The binder covers a patch of strands and adjoining loops on the transcription antitermination protein RfaH from Pseudoalteromonas. This surface mixes tyrosines and aliphatic side chains with polar groups and several lysines.

Target sequence: MINQRQWFVVYTKANCEKKLAEQVNKLQSGCEAFLPAIEKTKQWSDRVKVVTTPLFKSYVFVYIDGNEFQQLKRFAGFVSYIKFNNAPAVISPKEIEKIKRCVLHGHIVDVLTKRLVKGAAVEIISGSLKGYQGTLVERRSQKLVAVEVEGLEQSMVLTLPIELLKPVTEG

The starting design is a helical minibinder of 75 residues that meets the target mainly through its second and third helices.

Starting sequence: DEELLERFREALREGQFAFNELVNDVIEEGDFSEEDQEQFYEFVDQYNEWNMVNENGPTPEQIEELVEQIRELLQ

In silico complex, binder last:
Amino acid sequence: MINQRQWFVVYTKANCEKKLAEQVNKLQSGCEAFLPAIEKTKQWSDRVKVVTTPLFKSYVFVYIDGNEFQQLKRFAGFVSYIKFNNAPAVISPKEIEKIKRCVLHGHIVDVLTKRLVKGAAVEIISGSLKGYQGTLVERRSQKLVAVEVEGLEQSMVLTLPIELLKPVTEG
Amino acid sequence: DEELLERFREALREGQFAFNELVNDVIEEGDFSEEDQEQFYEFVDQYNEWNMVNENGPTPEQIEELVEQIRELLQ
Repeated sequence: MINQRQWFVVYTKANCEKKLAEQVNKLQSGCEAFLPAIEKTKQWSDRVKVVTTPLFKSYVFVYIDGNEFQQLKRFAGFVSYIKFNNAPAVISPKEIEKIKRCVLHGHIVDVLTKRLVKGAAVEIISGSLKGYQGTLVERRSQKLVAVEVEGLEQSMVLTLPIELLKPVTEG
Repeated sequence: DEELLERFREALREGQFAFNELVNDVIEEGDFSEEDQEQFYEFVDQYNEWNMVNENGPTPEQIEELVEQIRELLQ
């Protein structure tokens, strides 16, 4: 294991995302946990309530080195590191920044598994998300943009004005 | 029941994220003891270990083995 820090993805027990993130942030100077969250409207019996919820339920991004990688396995709520291609998934800093920008500017309404995302390829051509690409999808008769997070096989589903979008290949 | 087991089978064939999501849903909606919840998380860790050692993830035989373990837990 290399000694430089990288972003990894931890799967946690239900409702342990914040607890695990706090443990990581207290570990050492230079360690960081990133737990993106959004506000969602939820149906509660006979009312609608706004709640803050983790964007990727049961997942926490952690910026750690190889020694810290082993230490986190003992943290309360830790279940496993996410793996792809027979290795722990490493998320690039650019992907972390994309998530942060989409949370701040993208009006995220959902997250979808990549395999469920079908539609025309589009590019965001202006505003704070300029340059990111996604897939134009339709949900409940709404046109939305699914922006993939590489390394997670998931997409953030955004509400963006259609004038901010340009077809990538047949535009 | 058999519908839930088929959902687990489909999620296990799909991948780690699909399996994790179903486990989360089942734990939140069910009345499982803390011990049974730990067993579900052990299944997640086992699946994750197969992704570490197998280039193409778990084999069909490993998936069916895990489905049978889930069946036993649900009974």

All structures and outcomes here are predictions, with no binding measurements behind them. Each step mutates the current lead, initially the starting design, and is judged against it.

## Step 1: Asn20Glu

Asn20Glu, in helix 2, is predicted to be highly deleterious. Asn20 rests against target Tyr11 and hydrogen-bonds with it and with target Tyr59. With glutamate, the model finds no reliable placement for the binder, suggesting that a longer, charged side chain fits poorly between these rings.

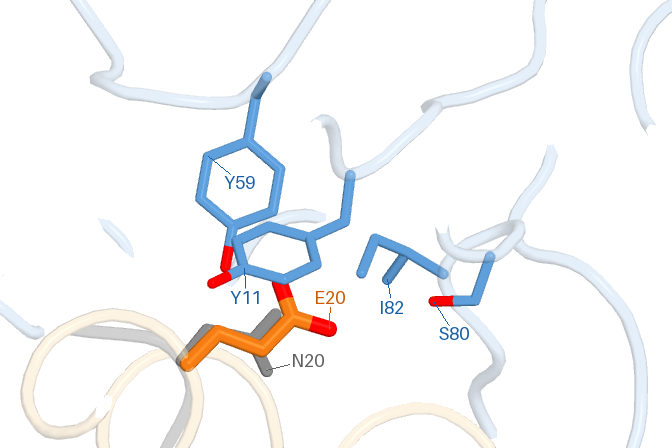
Asn20Glu is overlaid on the earlier pose, with the old side chain gray, the new one orange, and target Tyr11, Tyr59, Ser80 and Ile82 blue. Throughout, dashed lines are the polar contacts of just the one model drawn; some don't hold up in repeat predictions, and the text doesn't count them.

## Step 2: Phe17Glu

With Phe17Glu, also in helix 2, the design underperforms in silico. Phe17 lies in a largely hydrophobic site formed by target Tyr59, Ile82, Phe84, Leu152 and Glu153. The variant's position is uncertain, but burying a carboxylate there, beside another acid, is probably costly.

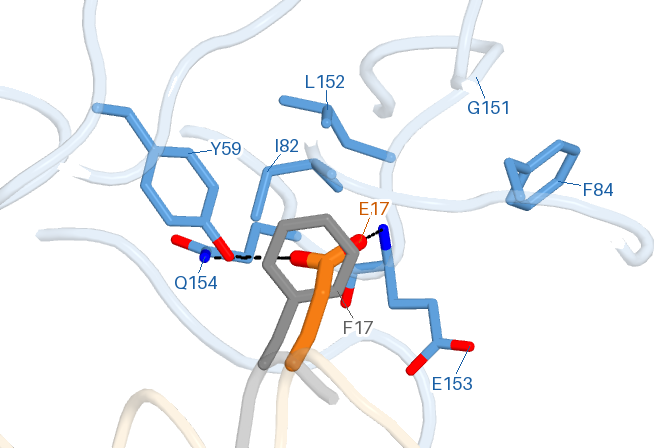
Phe17Glu is shown with target Tyr59, Ile82, Phe84, Leu152 and Glu153.

## Step 3: Tyr41Ile

Tyr41Ile, in helix 3, makes the design far less likely to bind, by the model. Tyr41 contacts target Tyr11, Lys13 and Val79 and hydrogen-bonds to the backbone of target Ala14. No dependable complex emerges with isoleucine, plausibly because it lacks the ring's reach and hydroxyl.

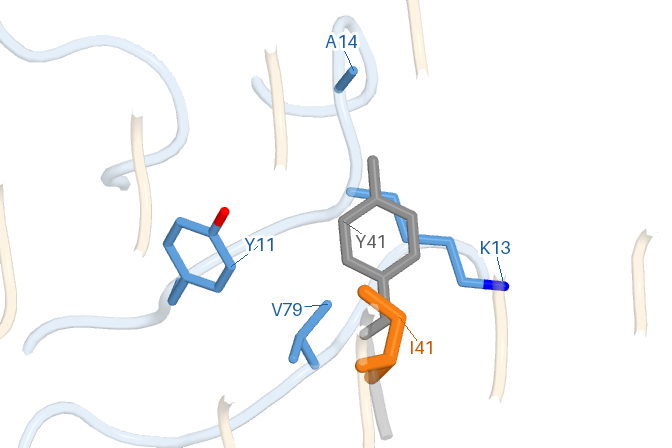
Tyr41Ile is shown with target Tyr11, Lys13, Ala14 and Val79.

## Step 4: Asn51Asp

The helix 3 mutation Asn51Asp is predicted to be beneficial and enters the current lead. Asn51 shares a backbone hydrogen bond with target Asn86. Aspartate keeps a backbone link there and engages target Lys83 through packing, a backbone hydrogen bond and a salt bridge, so charge pairing likely explains the gain.

Elsewhere, binder Gln16 gains contacts with target Ile82 and Lys83, while binder Phe17 and Asn48 shed some of theirs.

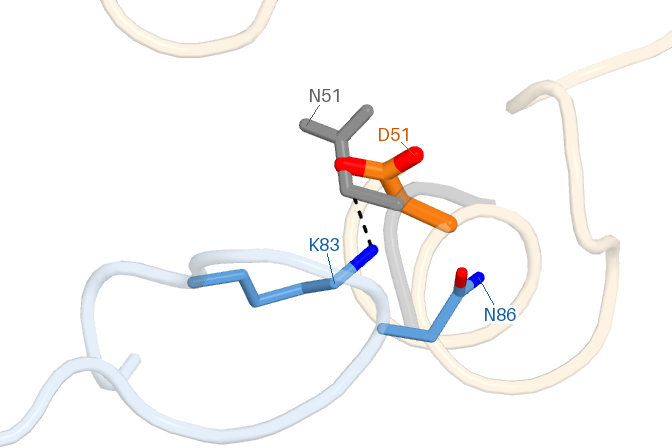
Asn51Asp is shown with target Lys83 and Asn86.

## Step 5: Phe17Ile

Phe17Ile underperforms the current lead in silico. Where phenylalanine fits against target Tyr59, Ile82, Leu152 and Glu153, isoleucine only grazes the site, and hydrogen bonds to target Ser80 and Asn86 disappear elsewhere. Together with step 2, this suggests that the site needs the ring's size and shape as well as hydrophobicity.

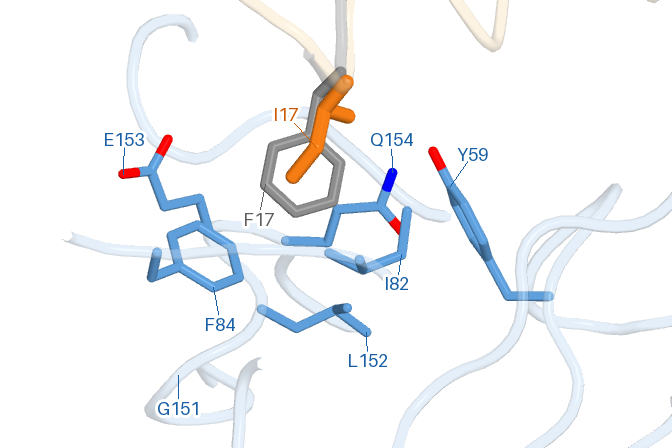
Phe17Ile is shown with target Tyr59, Ile82, Leu152, Glu153 and Gln154.

## Step 6: Tyr41Val and Asn54Arg

Together, Tyr41Val and Asn54Arg are predicted to be severely damaging. In the current lead, Tyr41 engages target Lys13, Ala14 and Val79, while Asn54, in a binder loop, has a backbone hydrogen bond with target Asn86. The variant cannot be placed with confidence. Step 3 makes the lost tyrosine a suspect, but this pair alone cannot assign the blame.

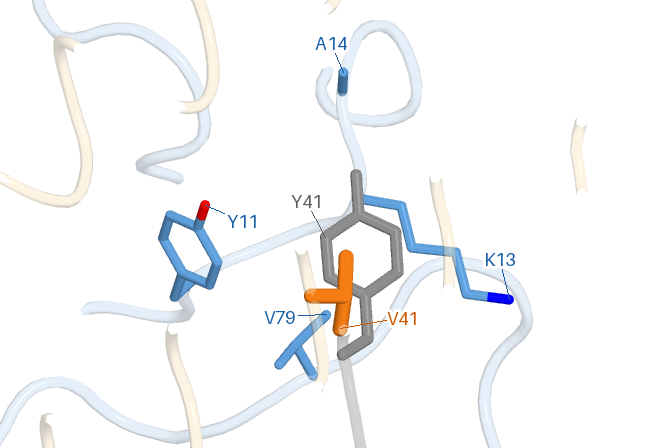
Tyr41Val is shown with target Tyr11, Lys13, Ala14 and Val79.

## Step 7: Gln16Met

Gln16Met, in helix 2, underperforms by a wide margin in silico. Gln16 lies against target Ile82 and Lys83 and hydrogen-bonds to the latter's backbone. Methionine is similar in size but has no amide, and the missing bond may be why the model settles on no clear arrangement.

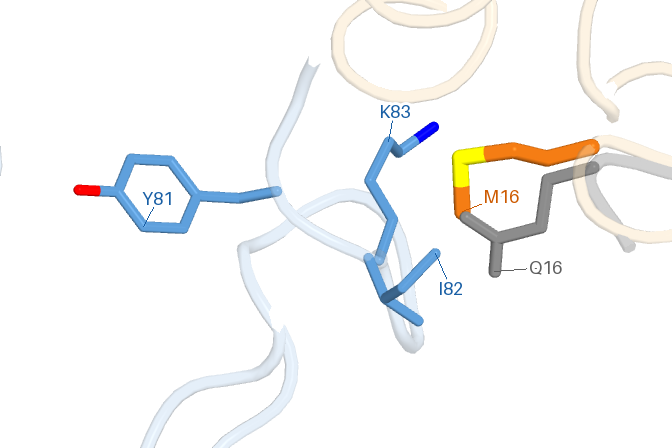
Gln16Met is overlaid on the earlier pose beside target Tyr81, Ile82 and Lys83.

## Step 8: Asn24Glu

Asn24Glu, further along helix 2, is predicted to be strongly deleterious. Asn24 sits against target Tyr11 and hydrogen-bonds to it and to target Ser58. The variant yields no trustworthy complex. Glutamate is longer, charged and unable to donate a side-chain hydrogen bond, any of which could upset this site.

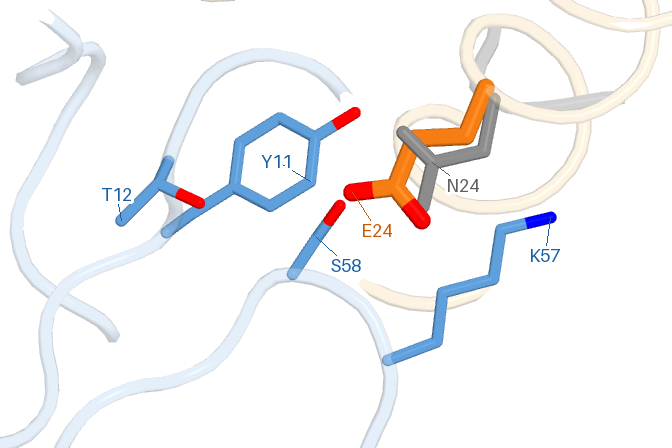
Asn24Glu is overlaid on the earlier pose beside target Tyr11, Thr12, Lys57 and Ser58.

## Step 9: Leu5Val and Glu38Asp

With Leu5Val and Glu38Asp, the design is more likely to bind, by the model, and both are carried forward. Position 5, in helix 1, has no persistent target contact before or after. In helix 3, the shorter Asp38 preserves the salt bridge to target Lys13, and binder Tyr41 regains packing against target Tyr11. The helix may seat better, but neither mutation can be credited alone.

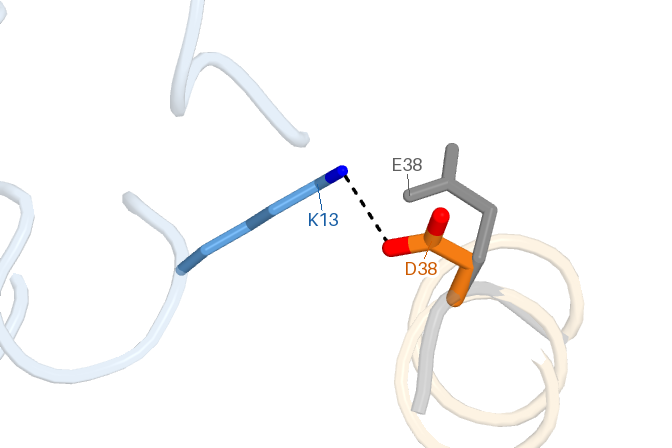
Glu38Asp is shown with target Lys13.

## Step 10: Asn24Ile

Asn24Ile leaves the design much less likely to bind, by the model. Isoleucine touches target Tyr11, Ala14, Lys57 and Ser58 but forfeits asparagine's hydrogen bonds. Binder Asp25 gains a salt bridge to target Lys57, while binder Tyr41 loses target Tyr11. Since glutamate also fares badly here, the site seems to need a compact, neutral hydrogen-bonding group.

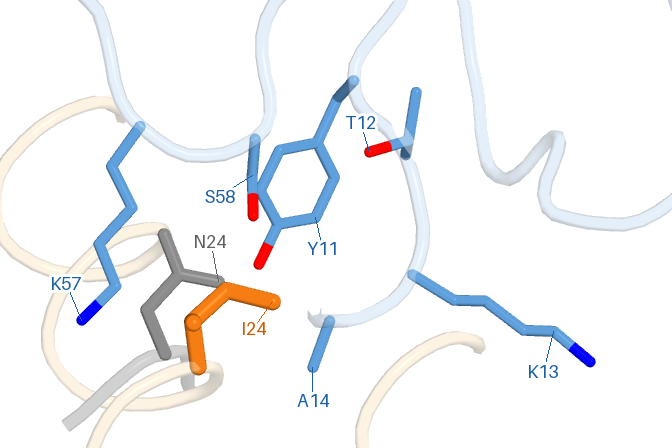
Asn24Ile is shown with target Tyr11, Ala14, Lys57 and Ser58.

## Step 11: Asp45Val

Asp45Val, in helix 3, is predicted to be advantageous and joins the current lead. Aspartate only brushes target Val79, whereas valine nestles against it, and binder Met52 adds contact with target Ala87. A nonpolar partner probably suits this spot because it covers hydrophobic surface without stripping water from a charge.

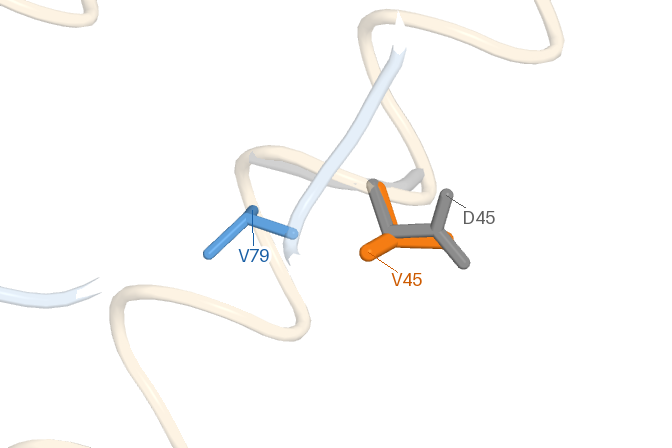
Asp45Val is shown with target Val79.

## Step 12: Glu14Asp

In helix 1, Glu14Asp is predicted to be neutral, and the current lead keeps glutamate. Glu14 leans on target Arg115 and forms a salt bridge with it, while the shorter aspartate holds no lasting contact. That bridge therefore appears to contribute little.

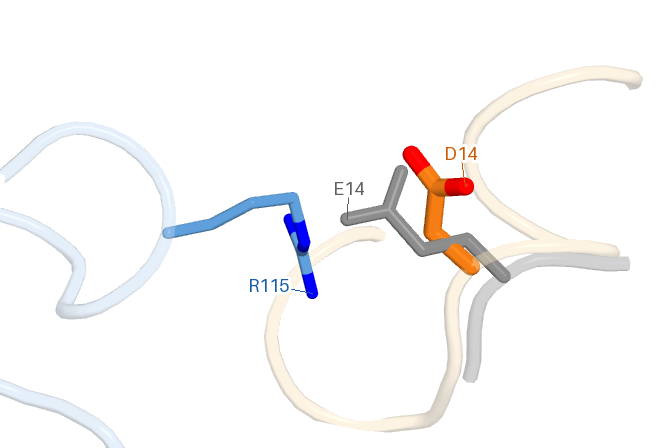
Glu14Asp is shown with target Arg115.

## Step 13: Glu28Arg

The charge reversal Glu28Arg, in helix 2, underperforms in silico. Glu28 forms a salt bridge with target Lys57. Arginine instead lies against target Ala14 and Lys57, hydrogen-bonds to target Asn15 and Ser58, and pairs with target Glu17. These gains apparently fail to offset a positive charge beside the lysine, or binder Met52 losing contact with target Ala87 and Pro88.

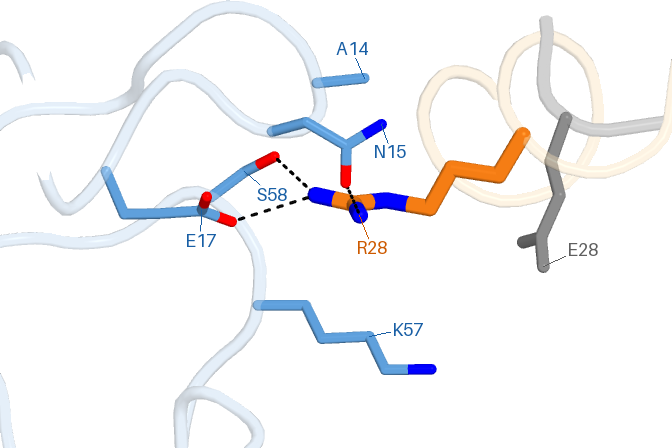
Glu28Arg is shown with target Ala14, Asn15, Glu17, Lys57 and Ser58.

## Step 14: Asn54Arg

On its own, Asn54Arg is predicted to be tolerated, with no gain, and is not kept. Binder positions 51 and 54 lose their backbone bonds to target Asn86, and binder Met52 leaves target Ala87 and Pro88. These loop contacts seem dispensable, which points to Tyr41Val as the likely problem in step 6 and to charge in step 13.

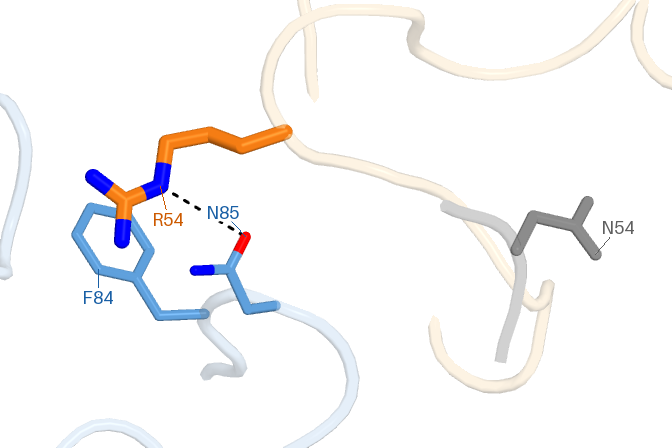
Asn54Arg is shown near target Phe84 and Asn85, with the old binder overlaid on the new pose.

## Step 15: Glu21Phe

Glu21Phe, in helix 2, makes binding less likely, by the model. Glu21 scarcely reaches target Thr113, and phenylalanine finds no stable partner on the target. The contacts do not explain the decline.

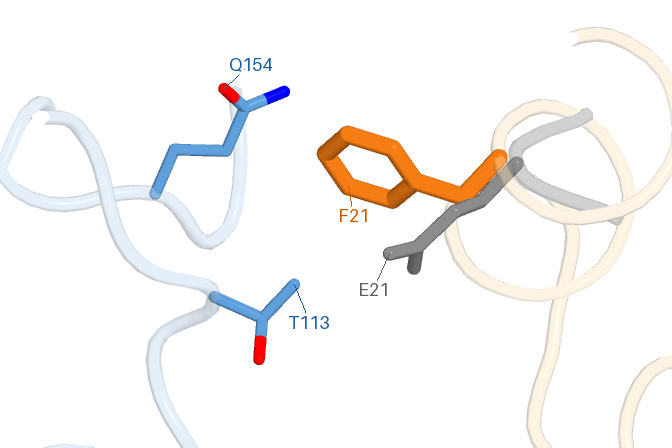
Glu21Phe is shown with target Thr113 and Gln154.

## Step 16: Glu14Pro

Glu14Pro is predicted to be damaging. Contact with target Arg115 vanishes, and binder Met52 loses target Pro88. Aspartate gives up the same arginine without penalty, so the likelier cause is proline itself, whose rigid ring and missing backbone NH may distort helix 1.

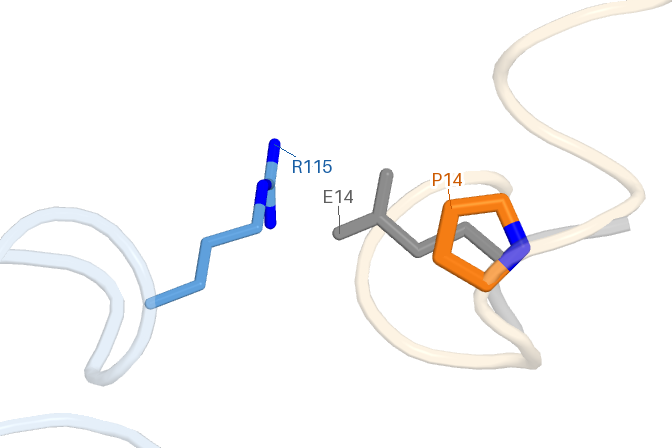
Glu14Pro is shown with target Arg115.

## What the predictions favor

The best design overall carries Leu5Val, Glu38Asp, Asp45Val and Asn51Asp. It far outperforms the start in silico, and its interface is modelled with confidence.

Final sequence: DEELVERFREALREGQFAFNELVNDVIEEGDFSEEDQDQFYEFVVQYNEWDMVNENGPTPEQIEELVEQIRELLQ

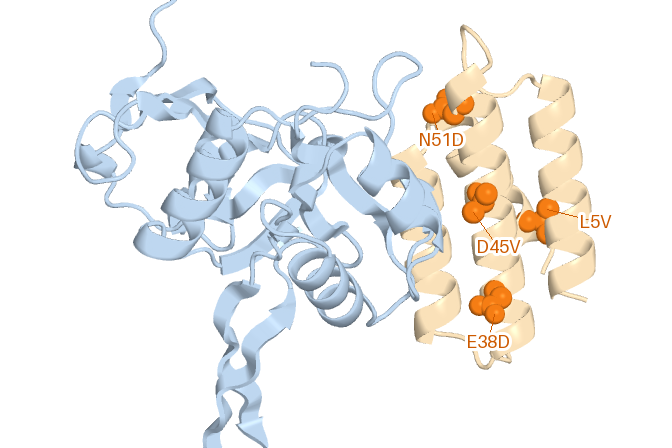
The final complex shows the target in pale blue and the binder in pale orange, with side chains that differ from the start as orange spheres.

The predictions favor aromatic anchors on the binder: Phe17 in the site around target Tyr59, Ile82 and Leu152, and Tyr41 reaching the backbone of target Ala14. They also favor neutral amides, with binder Gln16 at the backbone of target Lys83, and binder Asn20 and Asn24 beside target Tyr11.

Around this core, the preferred design pairs binder Glu28, Asp38 and Asp51 with target Lys57, Lys13 and Lys83, respectively, and covers target Val79 with valines at binder positions 44 and 45. Binder positions 14 and 54 allow some variation.

The changes to avoid in the binder, by the model, are aliphatic replacements for the anchors, an acid at position 17, acidic or nonpolar substitutes for the amides, a positive charge at 28, phenylalanine at 21 and proline at 14.